Improving a helical minibinder against a jacalin-type lectin domain

The target is a jacalin-type lectin domain-containing protein from the rotifer Adineta steineri. The site is a patch where a short helix, neighbouring strands and loops meet, offering both hydrophobic side chains and exposed backbone. All structures here are predicted, and every verdict on binding is computed from them rather than measured.

Target sequence: MTDKLAGGSGGIPFNDAELLDSSKIYAPQIISMTQGTYASVLVVGMIQITYAADDGTSFAAPKHGNLGEASNTTTCGSFNLQPDEKIIQVNGRYSARINSLQFVTTKNRQVPDPACGGTDGAMFTDSKLGYYLSFISGRSGVTLDAIQFHWVKFLGMTYN

Starting binder, 81 residues: SLEEMLEEVKNSIDFNAGVTEDLLKILREAKEMEEESSGEDKKIYKEIVEVLIKMIMTLYSTGDDLEYIKAILEEEIARRQ

Computed backbone of the complex, before any changes:
Amino acid sequence: MTDKLAGGSGGIPFNDAELLDSSKIYAPQIISMTQGTYASVLVVGMIQITYAADDGTSFAAPKHGNLGEASNTTTCGSFNLQPDEKIIQVNGRYSARINSLQFVTTKNRQVPDPACGGTDGAMFTDSKLGYYLSFISGRSGVTLDAIQFHWVKFLGMTYN
Amino acid sequence: SLEEMLEEVKNSIDFNAGVTEDLLKILREAKEMEEESSGEDKKIYKEIVEVLIKMIMTLYSTGDDLEYIKAILEEEIARRQ
């Protein structure tokens, strides 16, 4: 069951799962994001996830969003998760676009800290007890316009 | 001119995005055919899926490079003003 889409209706749809091997279970290994000013709001300008599969192979998914330097775009960082570290919660804000994002991990890390983006818009939290983040879908264009998080159960991760 | 190059780069970005979208539609159909197939047919559709993913990743990379060129041109045009 997929979770609720946050953000607006702009941009073009994307779904990282379309490029992943459906026979494998994936989770984020590296998350890279930028922030910048668009329409007078500090927003998430781009997100890119490198996924790790349960067999140890990895896949760098495409960038989603491409906010340029004229928007005072800066990096929010590139965050490496350890092999046993999973994302269990996402915090963010949205209005017409995704205004901020922050991920919470099983190692009690909040990445980035402070959250990527600004403080405008409605807050959201996405999580599912007993699950970890597998992949993302959403909408993007100049910015990250909308995002949806897809969760999988911990069963395989608990027992080695 | 820089402005003419910028316009051509913008057009190339649009074309690249359109081809990517079309290939994603084909990819979805190919994945459906793979799932419905068995034996040698399934292996053929699996190979098609793998090639399409490689092509789509190349198009995403090309799009990123075009956006980078666009940013360089926009910055230089602004600097000359």
């Amino acid at each position: 069951m997929t979770d609720k889409l946050a953000g607006g209706s702009g941009g073009i749809p994307f779904n990282d799962a379309e490029l992943l091997d459906s026979s494998k279970i994936y989770a984020p290994q590296i998350i890279s994001m930028t922030q910048g000013t668009y329409a007078s709001v500090l927003v998430v300008g781009m997100i890119q996830i490198t996924y790790a599969a349960d067999d140890g192979t990895s896949f760098a998914a495409p960038k989603h969003g491409n906010l340029g330097e004229a928007s005072n775009t800066t990096t929010c960082g590139s965050f490496n998760l350890q092999p046993d570290e999973k994302i269990i919660q996402v915090n963010g804000r949205y209005s017409a676009r995704i205004n901020s994002l922050q991920f919470v991990t099983t190692k009690n890390r909040q990445v980035p800290d402070p959250a990527c983006g600004g403080t405008d818009g409605a807050m959201f939290t996405d999580s599912k007890l007993g699950y970890y983040l597998s992949f993302i879908s959403g909408r993007s264009g100049v910015t990250l316009d909308a995002i949806q998080f897809h969760w999988v159960k911990f069963l395989g991760m608990t027992y080695n | 001119s820089l402005e003419e190059m910028l316009e051509e780069v913008k057009n190339s970005i649009d074309f690249n995005a359109g081809v990517t979208e079309d290939l994603l539609k084909i990819l979805r159909e190919a994945k459906e055919m793979e799932e419905e197939s068995s034996g040698e047919d399934k292996k053929i559709y699996k190979e098609i899926v793998e090639v399409l993913i490689k092509m789509i990743m190349t198009l995403y990379s090309t799009g990123d490079d075009l956006e980078y060129i666009k940013a360089i041109l926009e910055e230089e045009i602004a600097r000359r003003q």

At the outset, the binder's first helix holds target Glu18 through a salt bridge from Arg28 and a backbone-directed hydrogen bond from Lys31. On its second helix, Ile53 and Ile56 rest against target Leu19, Met57 against target Phe59 and Pro62, Tyr60 against Pro62, and Glu67 against target Asn66. All mutations are in the binder. Each mutant is made from and compared with the best design so far, the incumbent, which stays unless it is beaten.

With L27V and I56W, the binder is predicted to bind the target less readily. Leu27 originally grazes target Glu18 and Leu19, and Ile56 sits against Leu19. The mutant has no reliable modelled pose, so crowding by the large tryptophan is only a guess.

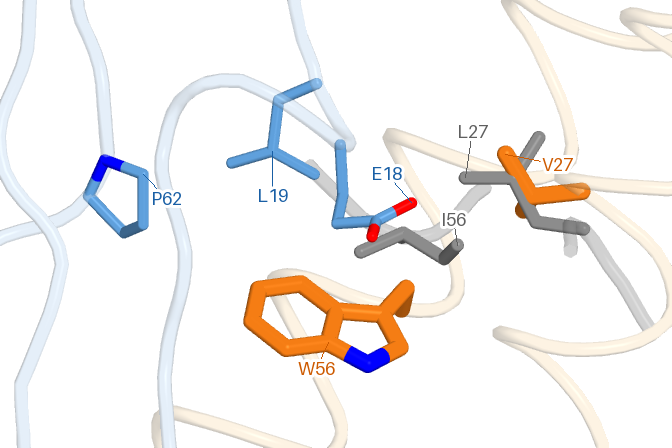
I56W and L27V near target Glu18, Leu19 and Pro62, with old side chains gray, new ones orange and target residues blue. These views use one predicted model apiece and draw its polar contacts as dashes; some don't hold up in repeat predictions, and the text doesn't count them.

For the D64N mutant, the predicted interface binds no differently. Asp64 only brushes target Lys63, and the neutral Asn64 makes similarly faint contact with Lys63, Gly65 and Asn66. The starting design remains the incumbent.

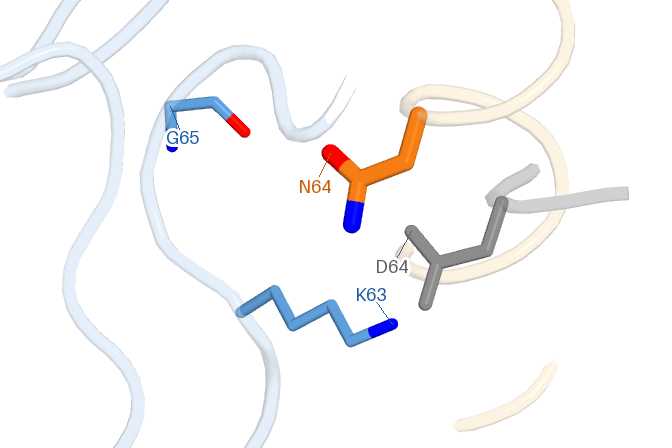
D64N beside target Lys63 and Gly65.

If E35R, D64N, A71F and I72L are introduced together, predicted binding improves greatly, and this becomes the incumbent. Asn64 now hydrogen-bonds to the backbone of target Lys63 and, through its own backbone, to target Asn66. Where Ala71 had no lasting contact, Phe71 lies against target Tyr38 and Val142. Binder Tyr68 also settles onto target Gly68. Arg35 stays clear of the target, and Leu72 just reaches target Ala70. Since D64N does little alone, the new ring may seat the helix so that Asn64 can bond, but the credit belongs to the set.

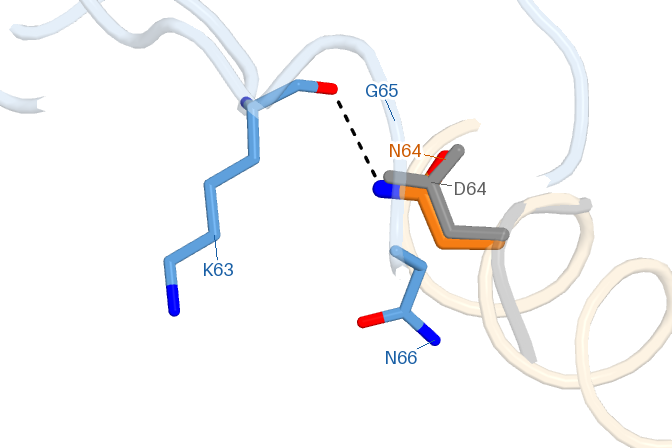
D64N with target Lys63, Gly65 and Asn66, the old binder laid onto the new pose.

In the Y68M mutant, the binder's predicted hold is much weaker. Tyr68 covers target Gly68 and Val142 and hydrogen-bonds to the backbone of target Glu69 and Ala70. Methionine instead leans on target Asn66 and Leu67. Glycine leaves room for a ring to lie close to the backbone, and methionine probably fails for want of both that flat face and the hydroxyl.

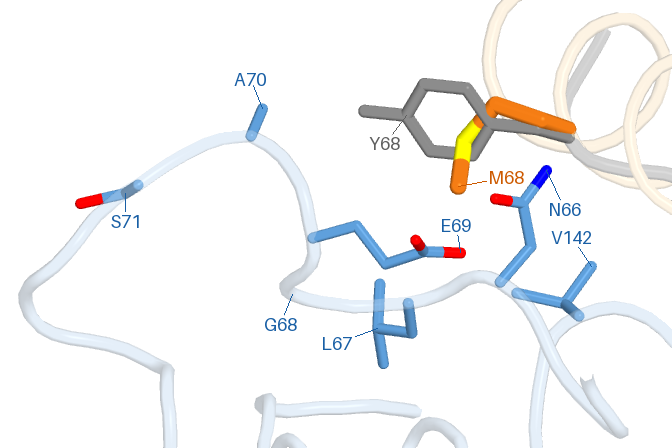
Y68M beside the target loop from Asn66 to Ser71, and Val142.

Given A17E and D65N, the binder is expected to bind far less readily. Glu17 touches target Ile12 as alanine did, and Asn65 turns a faint contact with target Asn66 into a hydrogen bond. However, Asn64 loses its bond to Asn66, and binder Tyr60 and Glu67 leave target Leu19 and Val142. A charge beside the hydrophobic Ile12 may be costly, though neither mutation is tested alone.

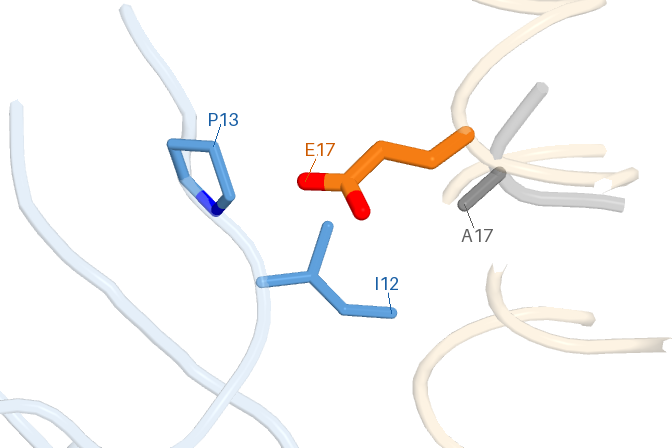
A17E near target Ile12 and Pro13.

For the mutant with K31R and I56W, the modelled interface binds much worse. Lys31 bonds to the backbone of target Glu18 and Leu20, whereas arginine reaches Leu19 and Leu20. Trp56 still touches Leu19, but binder Tyr60 moves from Leu19 to target Ile12 and Phe14, and Asn64 loses its bonds to target Lys63 and Asn66. Extra bulk here seems to disturb contacts further along the helix.

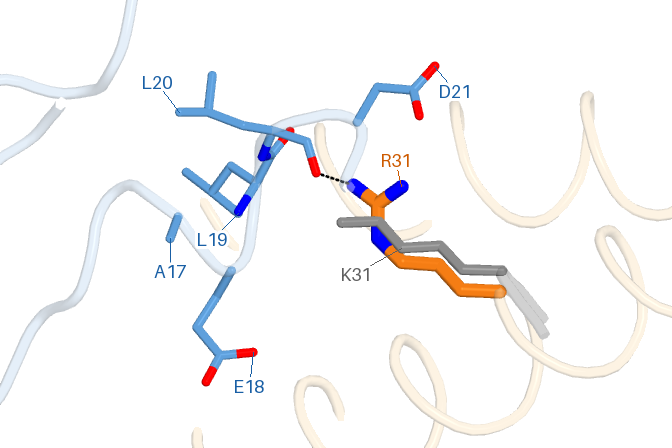
K31R beside target residues Ala17 to Asp21.

If E67F is introduced, binding is expected to stay about the same. Glu67 lies on target Gly141 and Val142, and phenylalanine extends that contact to target Ile12. Binder Asp65 gains a hydrogen bond to target Asn66, but Tyr68 loses Val142, so gains and losses may cancel. The mutation is not kept.

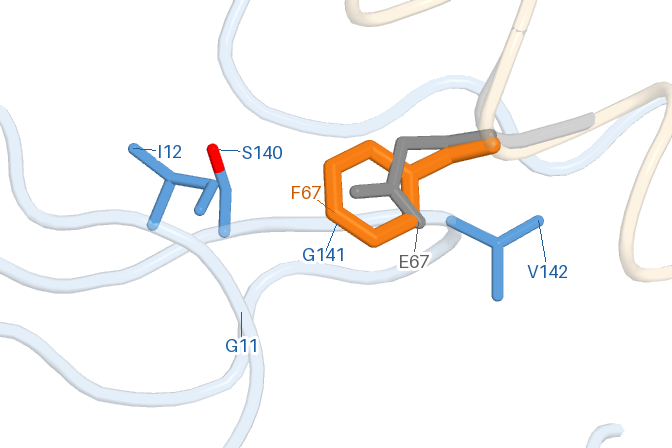
E67F among target Gly11, Ile12, Ser140, Gly141 and Val142.

With Y60F and Y68L, the computed hold is much weaker. Phe60 preserves the tyrosine's contacts with target Leu19 and Pro62. Leu68 rests only on target Asn66, giving up the packing on Gly68 and Val142 and the bonds to Glu69 and Ala70. This resembles Y68M and points to position 68, without clearing Y60F.

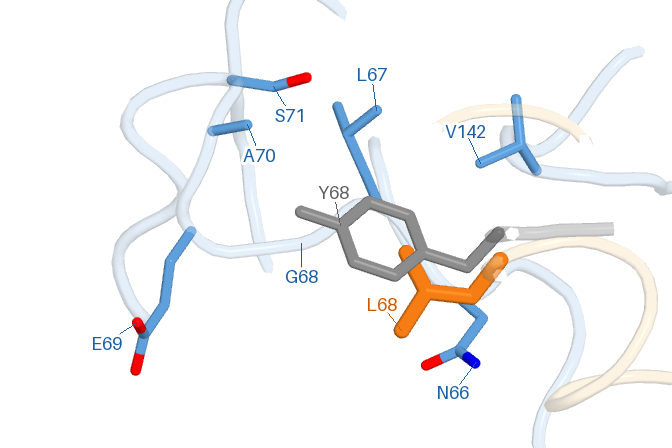
Y68L beside target residues Asn66 to Ser71 and Val142.

Carrying I13V and L24M, the binder is predicted to bind less readily. Position 13 has no lasting target contact either way, and Met24 adds target Leu19 to the leucine's contact with Glu18. Meanwhile binder Ile56 loses Leu19, and binder Glu67 and Tyr68 lose target Val142. Methionine may displace a neighbour, or the smaller valine may loosen the binder's fold.

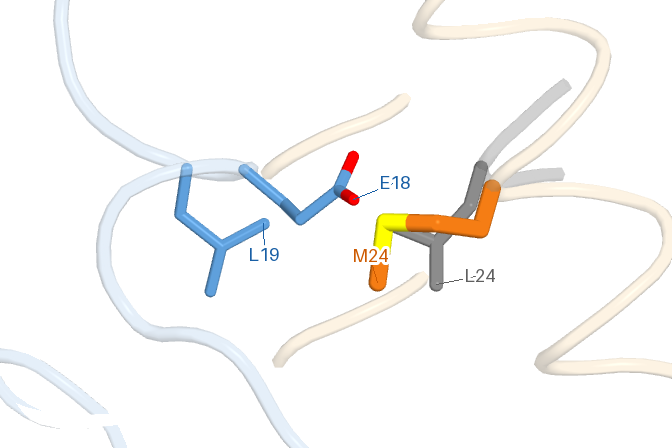
L24M near target Glu18 and Leu19.

For the mutant with E34D and E67H, the predicted interface binds much worse. Position 34 stays off the target, but the pose changes: His67 abandons target Gly141 and Val142 for Val104 and Gln110, with a hydrogen bond to target Asn108. These contacts reflect a displaced binder, and they do not reveal which mutation moves it.

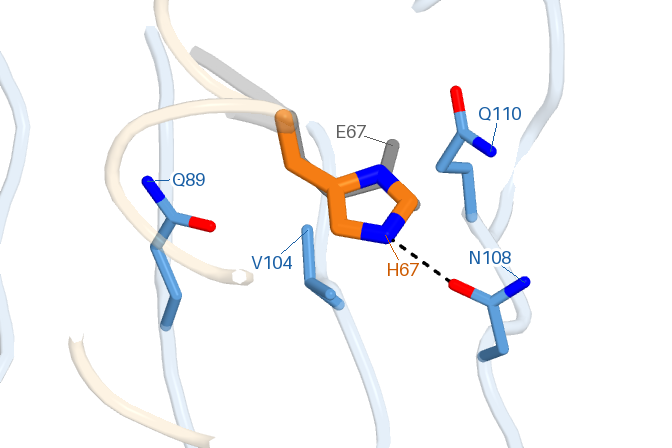
E67H with target Gln89, Val104, Asn108 and Gln110, the old binder laid onto the new pose.

If M57K and E67F are introduced together, predicted binding improves, giving a new incumbent. Met57 lay on target Pro62, while Lys57 lies along target Phe59 and hydrogen-bonds to the backbone of target Ala60. Lysine suits such a spot, with a hydrocarbon stem for the ring and an amine for a carbonyl. Phe67 again spans target Ile12, Gly141 and Val142. Because E67F alone changes little, Lys57 probably makes the difference, by itself or in partnership with Phe67.

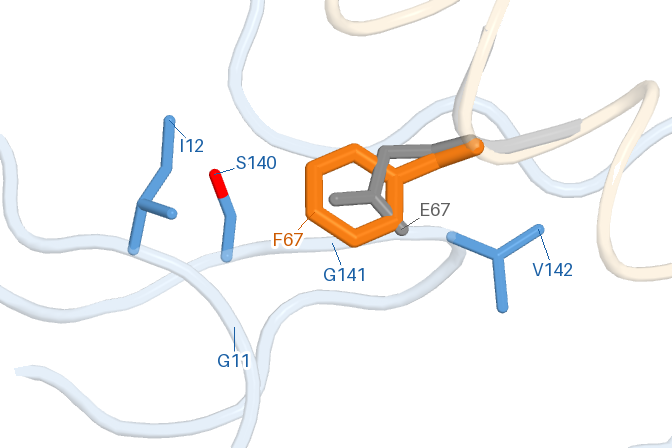
E67F with target Gly11, Ile12 and Ser140 to Val142.

In the G63L mutant, the predicted hold is stronger, and the mutation joins the incumbent. Gly63 makes no lasting contact, whereas leucine presses against target Ile12, which binder Ala17 no longer touches. Leucine likely covers this hydrophobic side chain better, and it also favors a helix more than glycine does.

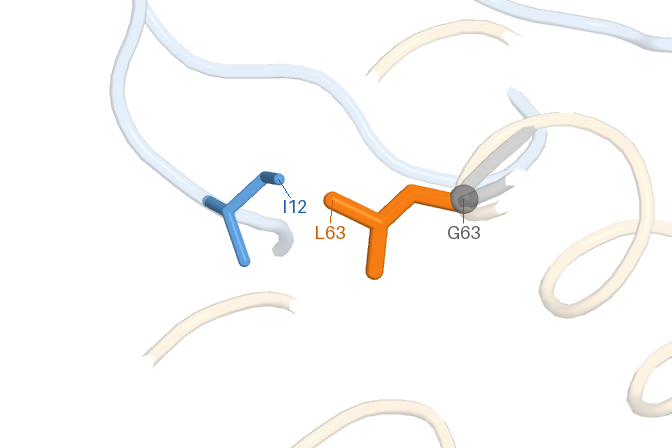
G63L against target Ile12.

With L63G, N64D, F67E and F71A, all returns to starting residues, the binder is expected to bind far less readily. Cover on target Ile12, Tyr38 and Val142 largely disappears. Asp64 bonds to target Gly65 and Ser140 in place of Lys63 and Asn66. Even the unchanged Tyr68 loses its bonds to target Glu69 and Ala70, suggesting that it depends on its neighbours for positioning.

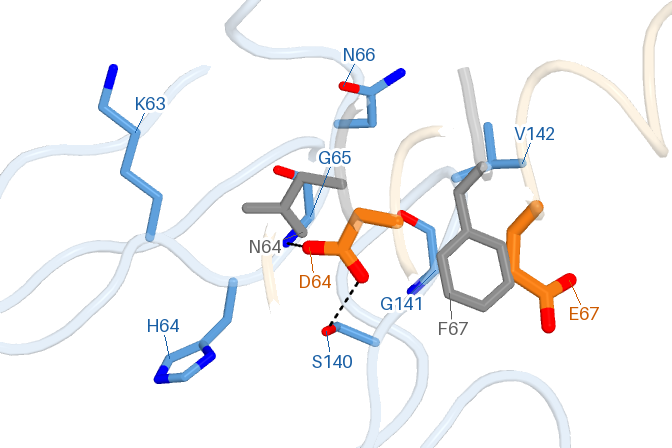
N64D and F67E near target Lys63 to Asn66 and Ser140 to Val142.

For the mutant with L63Y, F67Q, Y68F and F71Y, the modelled interface binds much worse. Tyr63 keeps target Ile12 and adds Gly141, but Gln67 loses Ile12 and Tyr71 loses target Val142. Phe68 still covers target Gly68 yet has no hydroxyl to bond with Glu69 and Ala70. That loss is a plausible cause, though the effects cannot be separated.

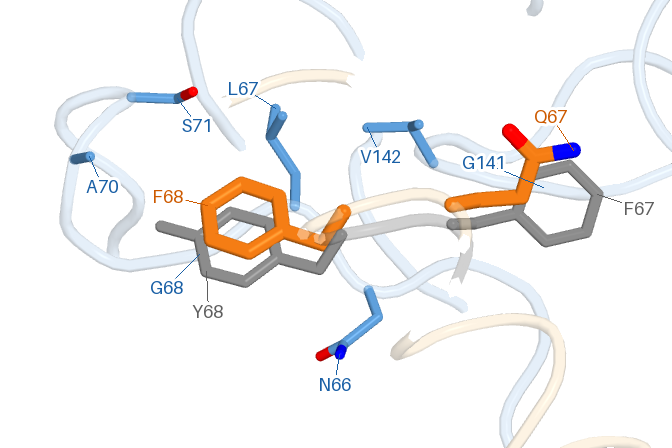
Y68F and F67Q near target Asn66 to Gly68, Ala70, Ser71, Gly141 and Val142.

If L24M and F71W are introduced, binding is predicted to weaken. Trp71 retains target Tyr38 and Val142 and adds target Ala70 and Ser71. Met24 again reaches target Leu19, and this time binder Ile53 loses it. Wider contact need not mean a better fit, and since both mutants carrying L24M fare worse, tryptophan cannot be singled out.

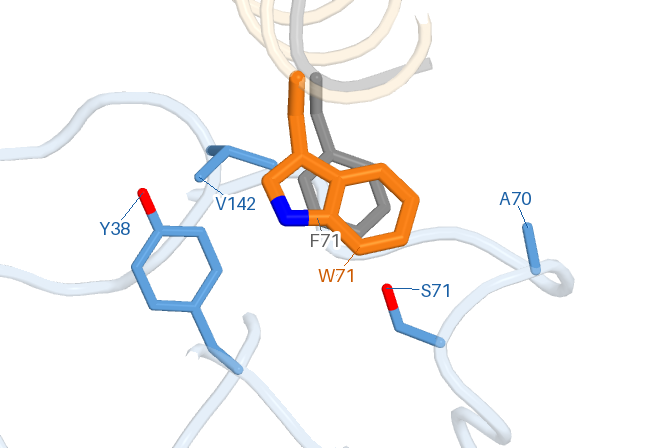
F71W among target Tyr38, Ala70, Ser71 and Val142.

With L24K, K57L, Y68G and F71R, the computed hold is much weaker. No dependable pose emerges, so the new contacts are unknown. The replaced residues engaged target Glu18, Phe59 and Ala60, the Gly68 loop, and Tyr38 and Val142, and removing so much support at once presumably leaves too little to dock on.

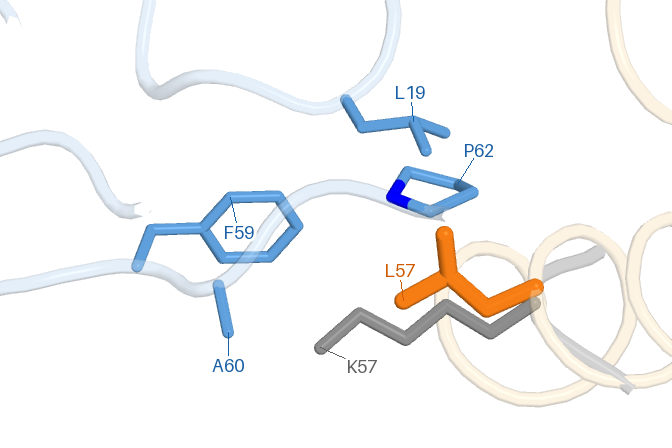
K57L near target Leu19, Phe59, Ala60 and Pro62, the mutant laid onto the earlier design's pose.

Given Y68L alone, the binder is predicted to bind less readily. Leucine again retreats to target Asn66, losing the contact with Gly68 and the bonds to Glu69 and Ala70. As with methionine, hydrophobicity alone appears unable to replace tyrosine.

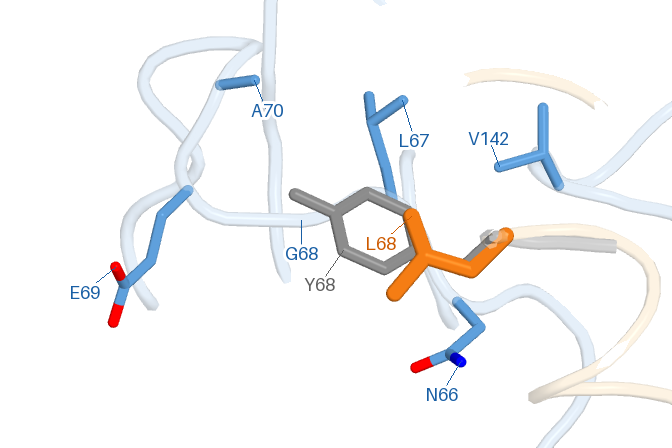
Y68L beside target residues Asn66 to Ala70 and Val142.

The best design overall is the G63L incumbent, which carries E35R, M57K, G63L, D64N, E67F, A71F and I72L. Its interface is modelled with confidence, and it is predicted to bind far better than the start.

Final binder: SLEEMLEEVKNSIDFNAGVTEDLLKILREAKEMERESSGEDKKIYKEIVEVLIKMIKTLYSTLNDLFYIKFLLEEEIARRQ

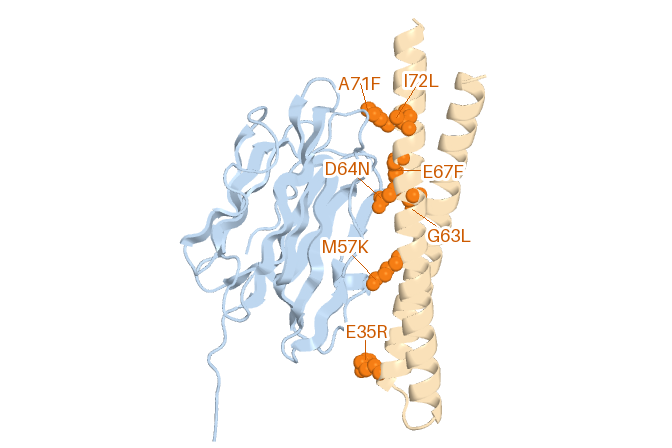
The final complex, with the target pale blue, the binder pale orange and side chains that differ from the start as orange spheres.

The predictions favor a binder whose second helix combines hydrophobic cover with hydrogen bonds to the target's backbone. The clearest preference is tyrosine at 68, with its ring over target Gly68 and its hydroxyl available to Glu69 and Ala70. Leucine at 63 suits target Ile12. In combination, the models also favor phenylalanine at 71 against target Tyr38 and Val142, phenylalanine at 67 across target Ile12, Gly141 and Val142, asparagine at 64 for target Lys63 and Asn66, and lysine at 57 for target Phe59 and Ala60.

Elsewhere, they favor keeping binder Leu24, Arg28 and Lys31 around target Glu18, Ile53 and Ile56 on target Leu19, and Tyr60 on target Pro62. They argue against aliphatic residues at 68 and, less certainly because these changes never come alone, against tryptophan at 56 or methionine at 24 near Leu19, and a charge at 17 beside Ile12. A new contact appears most useful when it leaves the existing backbone hydrogen bonds and packing largely in place.